# Fitting a helical minibinder to a DUF7668 domain

A protein surface that mixes exposed hydrophobic side chains with acidic ones poses a chemical problem: a binder must cover the former without stranding the charges away from water or a partner. The target here, a DUF7668 domain-containing protein from Bacteroidales, presents such a surface to an 86-residue minibinder. All structures and outcomes below are computed predictions, not experimental measurements.

Target sequence: MASIEEYKKRIQEFIYCLVRKDYQAVNNLMLANSVPIQDIRRVIEEYGCTIIPLPVKAFDLALSYQISDKQVDIYIPLWSEEEGQSDLTLSLSCFKNENKIKINDLEVL

Starting binder: SGETEALLAEQEAELEGGLARARELGDDQAVKKFVEFAQDKFNRLAKKARAGKLTLSQIRESFARLMKIVEKFIARLIERIRRAQQ

The binder's second and third helices face the target. Its Phe34, Phe37, Ile69 and Phe73 lie against a patch formed by target Leu63, Tyr65, Tyr75 and Leu109, while its basic residues meet target Asp73, Asp87 and Glu107. Each mutant is made from the best design so far and compared with it.

## The target's strands and their acidic border

Do F37M and R44K render the binder less effective at binding the target?

Result: Yes, it is predicted to be far less effective. No reliable bound arrangement emerges, so the new contacts are unknown. In helix 2, Phe37 rests on target Leu63 and Tyr75, and Arg44 engages target Gln85 and Asp87. Disturbing either could be responsible.

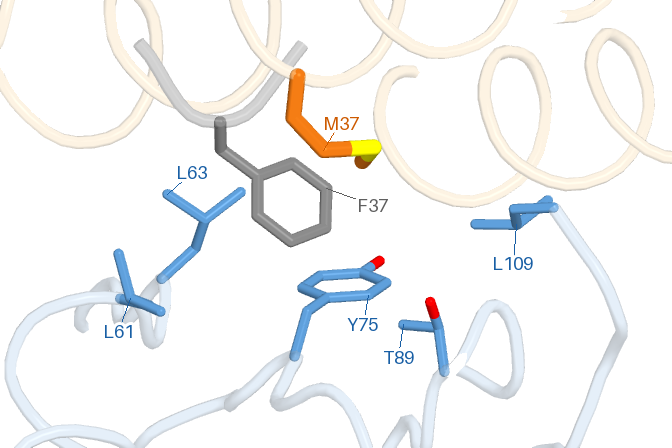
F37M is shown near target Leu63, Tyr75 and Leu109, with the old side chain gray, the new one orange and target residues blue. The close-ups each come from a single predicted structure, whose polar contacts are dashed; only those that persist from model to model count as bonds in the text.

Does the R76F mutant bind the target less well than the best design so far?

Result: No, it is predicted to bind better, and R76F is carried forward. This helix 3 position gives up a salt bridge to target Asp73, keeps contact with target Tyr65 and Ile67, and adds neighboring Gln66. An aromatic ring probably covers this largely nonpolar stretch of strand better than a flexible, charged chain.

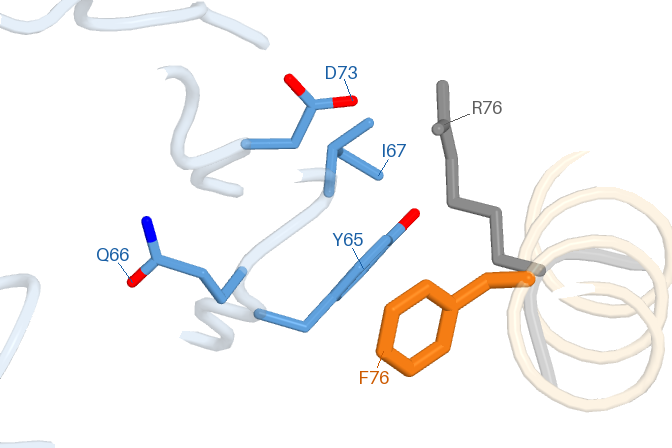
R76F is shown beside target Tyr65, Gln66, Ile67 and Asp73.

With K33F and R65W, does the binder still hold onto the target as well as before?

Result: No, its predicted hold is far weaker. Binder Phe33 reaches target Ala62 and Leu63. Binder Trp65 spreads onto target Tyr75 and Leu109, but loses the arginine's salt bridge to target Glu107 and hydrogen bond to the target's Val108 backbone. Binder Phe37 and Ile69 lose contact with that same tyrosine and leucine, respectively, suggesting that the bulky ring displaces existing packing.

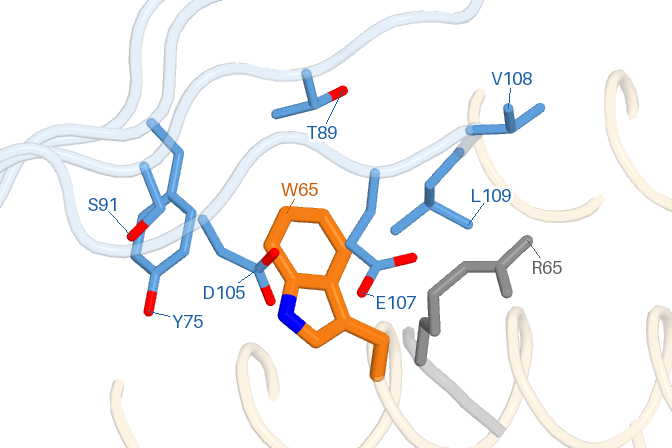
R65W is shown among target Tyr75, Glu107, Val108 and Leu109.

Is the mutant with F37Y, R44T and I69R a stronger binder than the best design so far?

Result: No, it is predicted to be far weaker, and it cannot be placed on the target with confidence. Binder Ile69 normally nestles against target Tyr75 and Leu109, where a charge would probably be costly to bury. The two helix 2 mutations may also contribute.

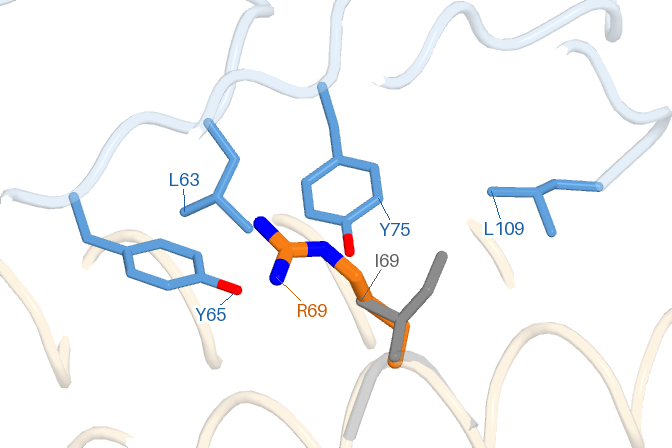
I69R, overlaid on the earlier design's pose, is shown near target Leu63, Tyr65, Tyr75 and Leu109.

Do F34W, K41I and R65H make the binder less effective?

Result: Yes, much less effective in the prediction. Binder Trp34 still meets target Leu63, and binder Ile41 still meets target Leu109. Binder His65 keeps the backbone hydrogen bond to target Val108 but forms no salt bridge with target Glu107. These modest changes do not explain so large a drop.

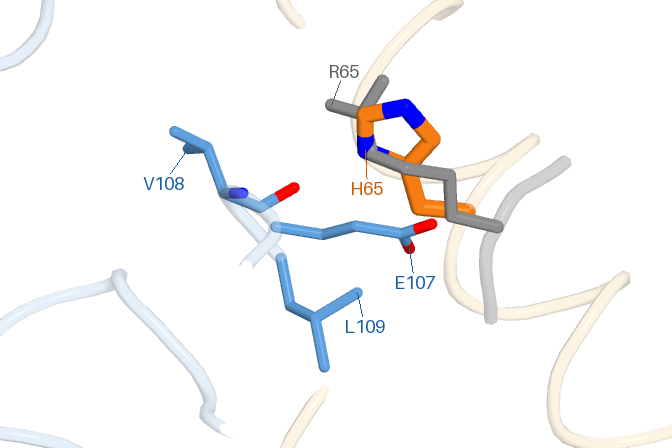
R65H is shown beside target Glu107, Val108 and Leu109.

Does the mutant with K48R, F76Q and R83G bind less well than the best design so far?

Result: Yes, it is expected to bind less well. Binder Arg48 preserves the salt bridge to target Asp87 and adds a hydrogen bond to the target's Leu109 backbone, while R83G removes only glancing contacts. Binder Gln76 retains target Tyr65 but loses target Gln66 and Ile67, a plausible cause that this combination cannot isolate.

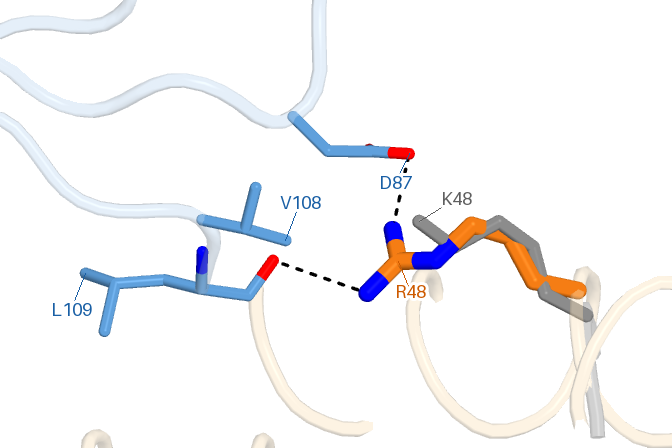
K48R is shown near target Asp87, Val108 and Leu109.

## The Asp87 loop and the target's C-terminus

Does the mutant with K33R and R44L hold onto the target as well as before?

Result: No, it is modelled to hold on less well. Binder Arg33 gains contact with target Met1 and a hydrogen bond to the target's Asp60 backbone. Binder Leu44, however, cannot reproduce arginine's bonds to target Asp87 and the backbone of target Gln85. Releasing that loop probably outweighs the gain.

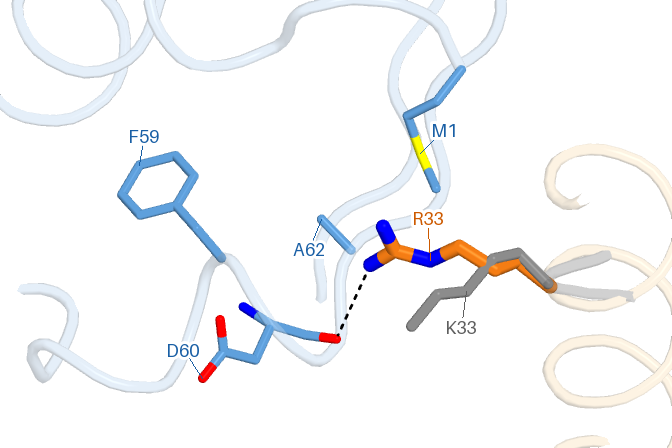
K33R is shown near target Met1, Phe59, Asp60 and Ala62.

Is the mutant with F34V and S62R a stronger binder than the best design so far?

Result: Yes, it is predicted to be far stronger, and both mutations are kept. In helix 3, Ser62 only grazes target Val108 and Leu109, whereas arginine lies against both and forms a salt bridge with target Asp87. Its long stem and charged tip appear suited to this mixed surface. The smaller binder Val34 still touches target Leu63, and binder Phe37 now reaches target Leu109, so both mutations may help.

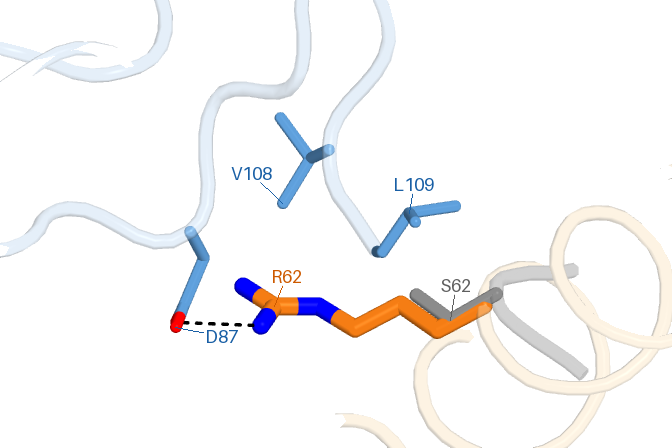
S62R is shown beside target Asp87, Val108 and Leu109.

Do R44T and I69F render the binder less effective?

Result: Yes, predicted binding is far poorer. Binder Thr44 loses arginine's hydrogen bonds to the target's loop backbone and its salt bridge with target Asp87. Binder Phe69 keeps target Tyr75 but exchanges target Leu109 for Leu63. Binder Arg62 also loses target Leu109, suggesting that both loop and terminus are less well held.

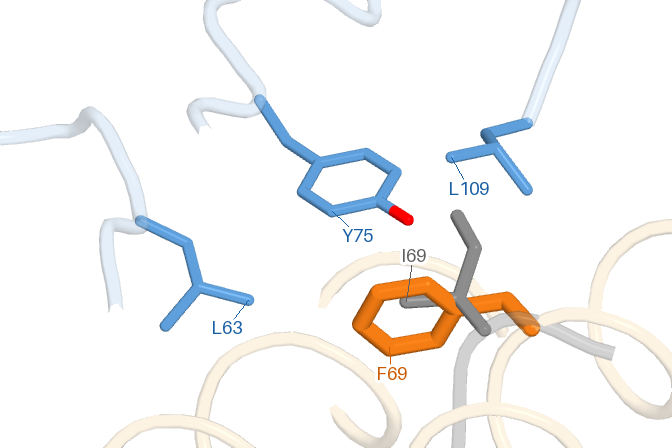
I69F is shown among target Leu63, Tyr75 and Leu109.

Does the mutant with R62A, R65N and K72R bind less well than the best design so far?

Result: Yes, less well according to the prediction. Binder Arg72 gains a salt bridge to target Asp73, but binder positions 62 and 65 lose theirs to target Asp87 and Glu107. This mutant alone cannot say which change matters.

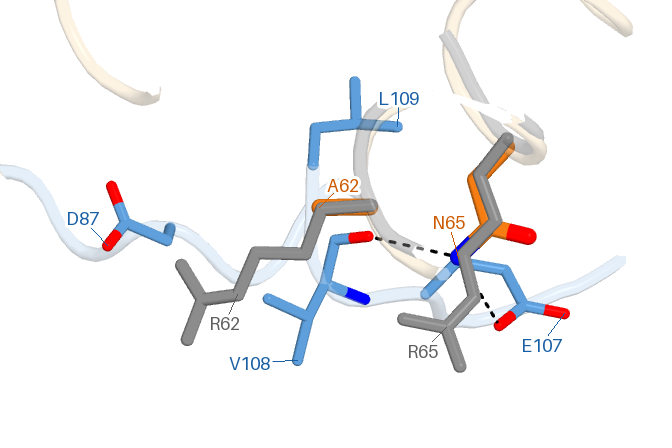
R65N and R62A are shown near target Asp87, Glu107, Val108 and Leu109.

With R65N alone, does the binder still hold on as well as before?

Result: Yes, about as well in the model, and the best design so far is unchanged. Binder Asn65 hydrogen-bonds to target Glu107 and preserves the bond to the target's Val108 backbone. Binder Lys68 takes over the salt bridge to that glutamate, which may make the arginine dispensable.

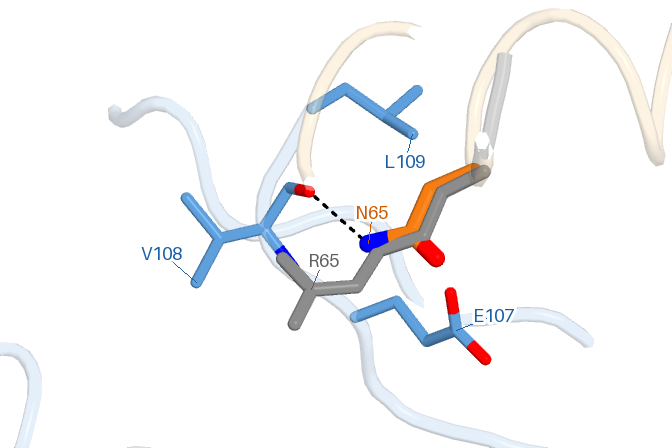
R65N is shown beside target Glu107, Val108 and Leu109.

Is the R62A mutant a stronger binder than the best design so far?

Result: No, it is predicted to be weaker. Alanine still touches target Leu109 but loses target Val108 and the salt bridge to target Asp87. This isolates a contribution from binder Arg62 in this sequence, and could account for the loss seen alongside R65N and K72R.

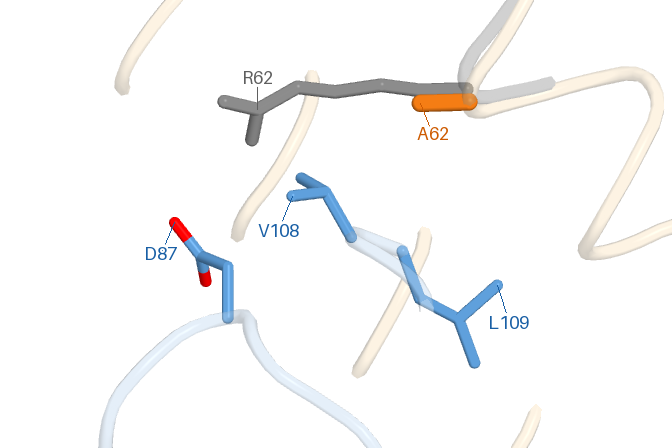
R62A is shown near target Asp87, Val108 and Leu109.

## The hydrophobic patch and its rim

Do K33L, F37M and I69W make the binder less effective?

Result: Yes, it is computed to be far less effective. Binder Leu33 cannot hydrogen-bond to the target's Asp60 backbone as lysine does. Binder Met37 keeps target Leu63 but loses target Tyr75 and Leu109. Binder Trp69 touches all three hydrophobic residues, so added bulk on helix 3 apparently does not make up for packing lost from helix 2.

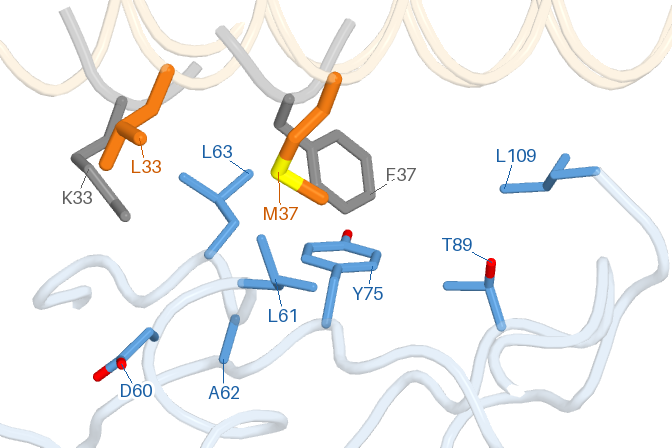
F37M and K33L are shown near target Asp60, Leu63, Tyr75 and Leu109.

Does the R83K mutant bind less well than the best design so far?

Result: No, predicted binding is about the same, and the mutation is not kept. Near the end of helix 3, Arg83 merely brushes target Ile67 and lysine makes no lasting contact, so little seems to be at stake.

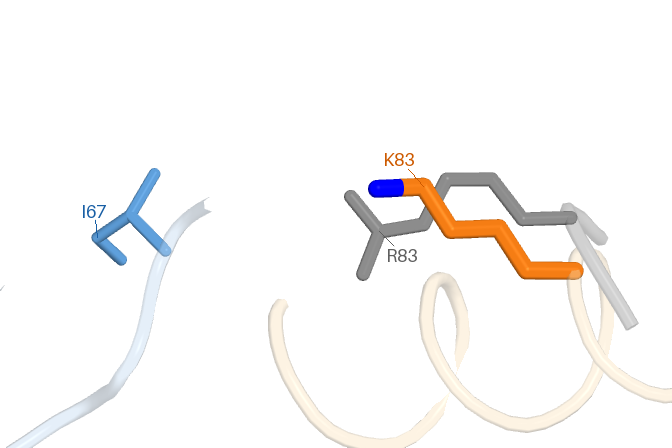
R83K is shown near target Ile67.

With K33D, K41N and R65N, does the binder still hold on as well as before?

Result: Yes, and it is predicted to hold on better, so all three are carried forward. Binder Asp33 only skims target Leu63 and Ser64, binder Asn41 stays against target Leu109, and binder Asn65 keeps the backbone bond to target Val108. Hydrogen bonds to target Asp60 and Gln85 disappear, but binder Val34 and Leu66 gain packing with target Tyr65 and Leu109, respectively. Shorter polar side chains may let the helices settle more snugly, though no single mutation can take the credit.

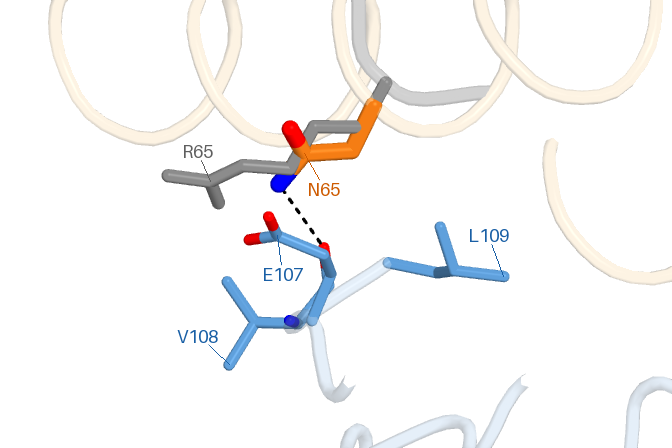
R65N is shown with target Glu107, Val108 and Leu109.

Is the mutant with F37W and N41H a stronger binder than the best design so far?

Result: No, it is predicted to be roughly equivalent, and neither mutation is kept. Binder Trp37 covers target Leu63 and Leu109 while losing target Tyr75, and binder His41 stays against target Leu109. A larger aromatic ring seems tolerable at position 37, at least in this pairing.

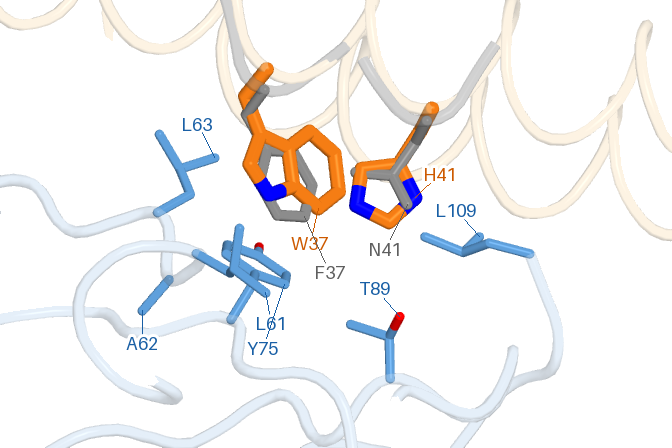
F37W and N41H are shown near target Leu63, Tyr75, Thr89 and Leu109.

Does R62A, made in the present sequence, render the binder less effective?

Result: No, it is predicted to be about equally effective, and binder Arg62 stays. Alanine again loses target Asp87 and Val108, this time without a clear penalty. The contacts do not explain the difference, but the arginine's value appears to depend on the rest of the binder.

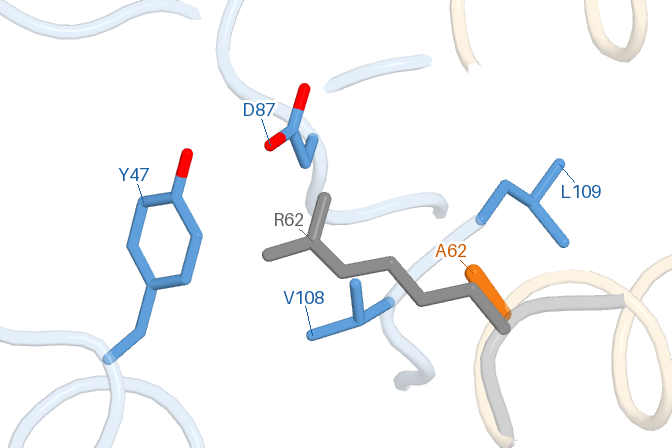
R62A is shown near target Tyr47, Asp87, Val108 and Leu109.

Does the D33L mutant bind less well than the best design so far?

Result: Yes, it is expected to bind less well. Leucine only grazes target Leu63, and binder Val34 loses contact with target Tyr65, although other packing appears along helix 3. This rim position probably remains exposed to water, which would suit aspartate better.

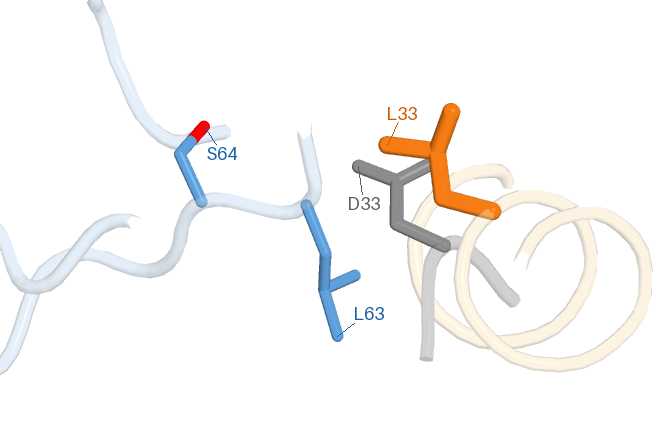
D33L is shown beside target Leu63 and Ser64.

With V34A, L66R and F76L, does the binder still hold on as well as before?

Result: No, its predicted hold is weaker. Binder Ala34 no longer reaches target Tyr65, while binder Leu76 retains target Tyr65 and Ile67. Binder Arg66 brings a charge beside target Leu109, which loses contact with binder Phe37 and Asn41. Thinner hydrophobic packing is a likely cause.

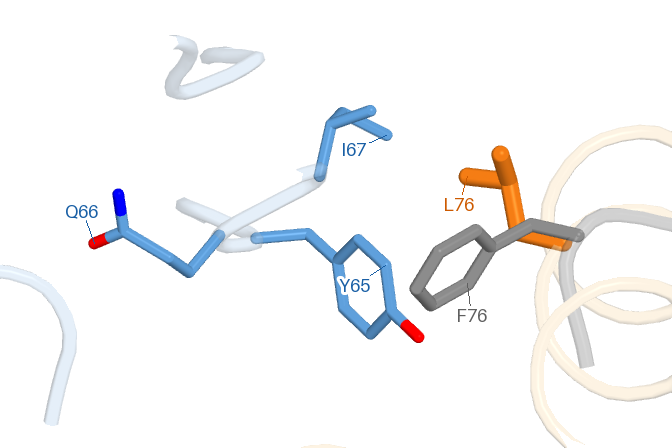
F76L is shown beside target Tyr65, Gln66 and Ile67.

## The whole interface

The best design overall carries K33D, F34V, K41N, S62R, R65N and R76F. It is predicted to bind far better than the starting binder, with a confidently modelled interface.

Final binder: SGETEALLAEQEAELEGGLARARELGDDQAVKDVVEFAQDNFNRLAKKARAGKLTLSQIRERFANLMKIVEKFIAFLIERIRRAQQ

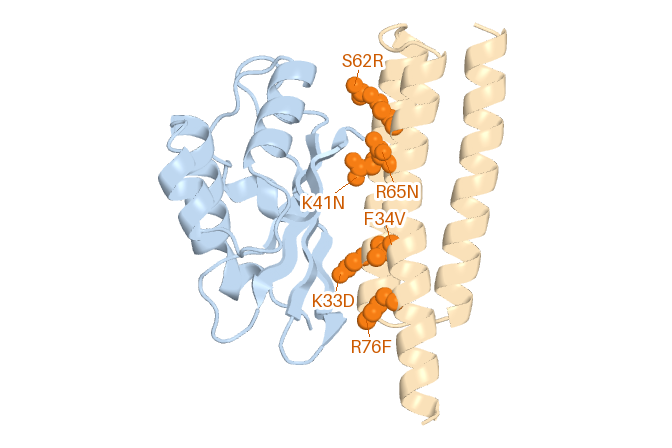
The final complex is shown with the target pale blue, the binder pale orange and side chains that differ from the start as orange spheres.

The predictions favor a well-fitted hydrophobic center: an aromatic ring at binder position 37, with Val34, Leu66 and Ile69, covering target Leu63, Tyr65, Tyr75 and Leu109. Binder Phe73 and Phe76 extend this cover along the strand bearing target Tyr65 and Ile67, and phenylalanine outperforms arginine at position 76.

Around that center, they favor basic side chains facing target Asp87, supplied by binder Arg44, Lys48 and Arg62, although the last matters in only one of the two sequences where it is tested alone. Binder position 65 suits asparagine or arginine, each bonding to the target's Val108 backbone. Asparagine serves at binder position 41, and aspartate is preferred to leucine at 33.

The predictions discourage replacing binder Arg44, putting methionine at 37, placing a charge or large ring at 69, or installing an aromatic ring at 65. These warnings all come from combined mutations, so each is less certain than a single-mutation comparison.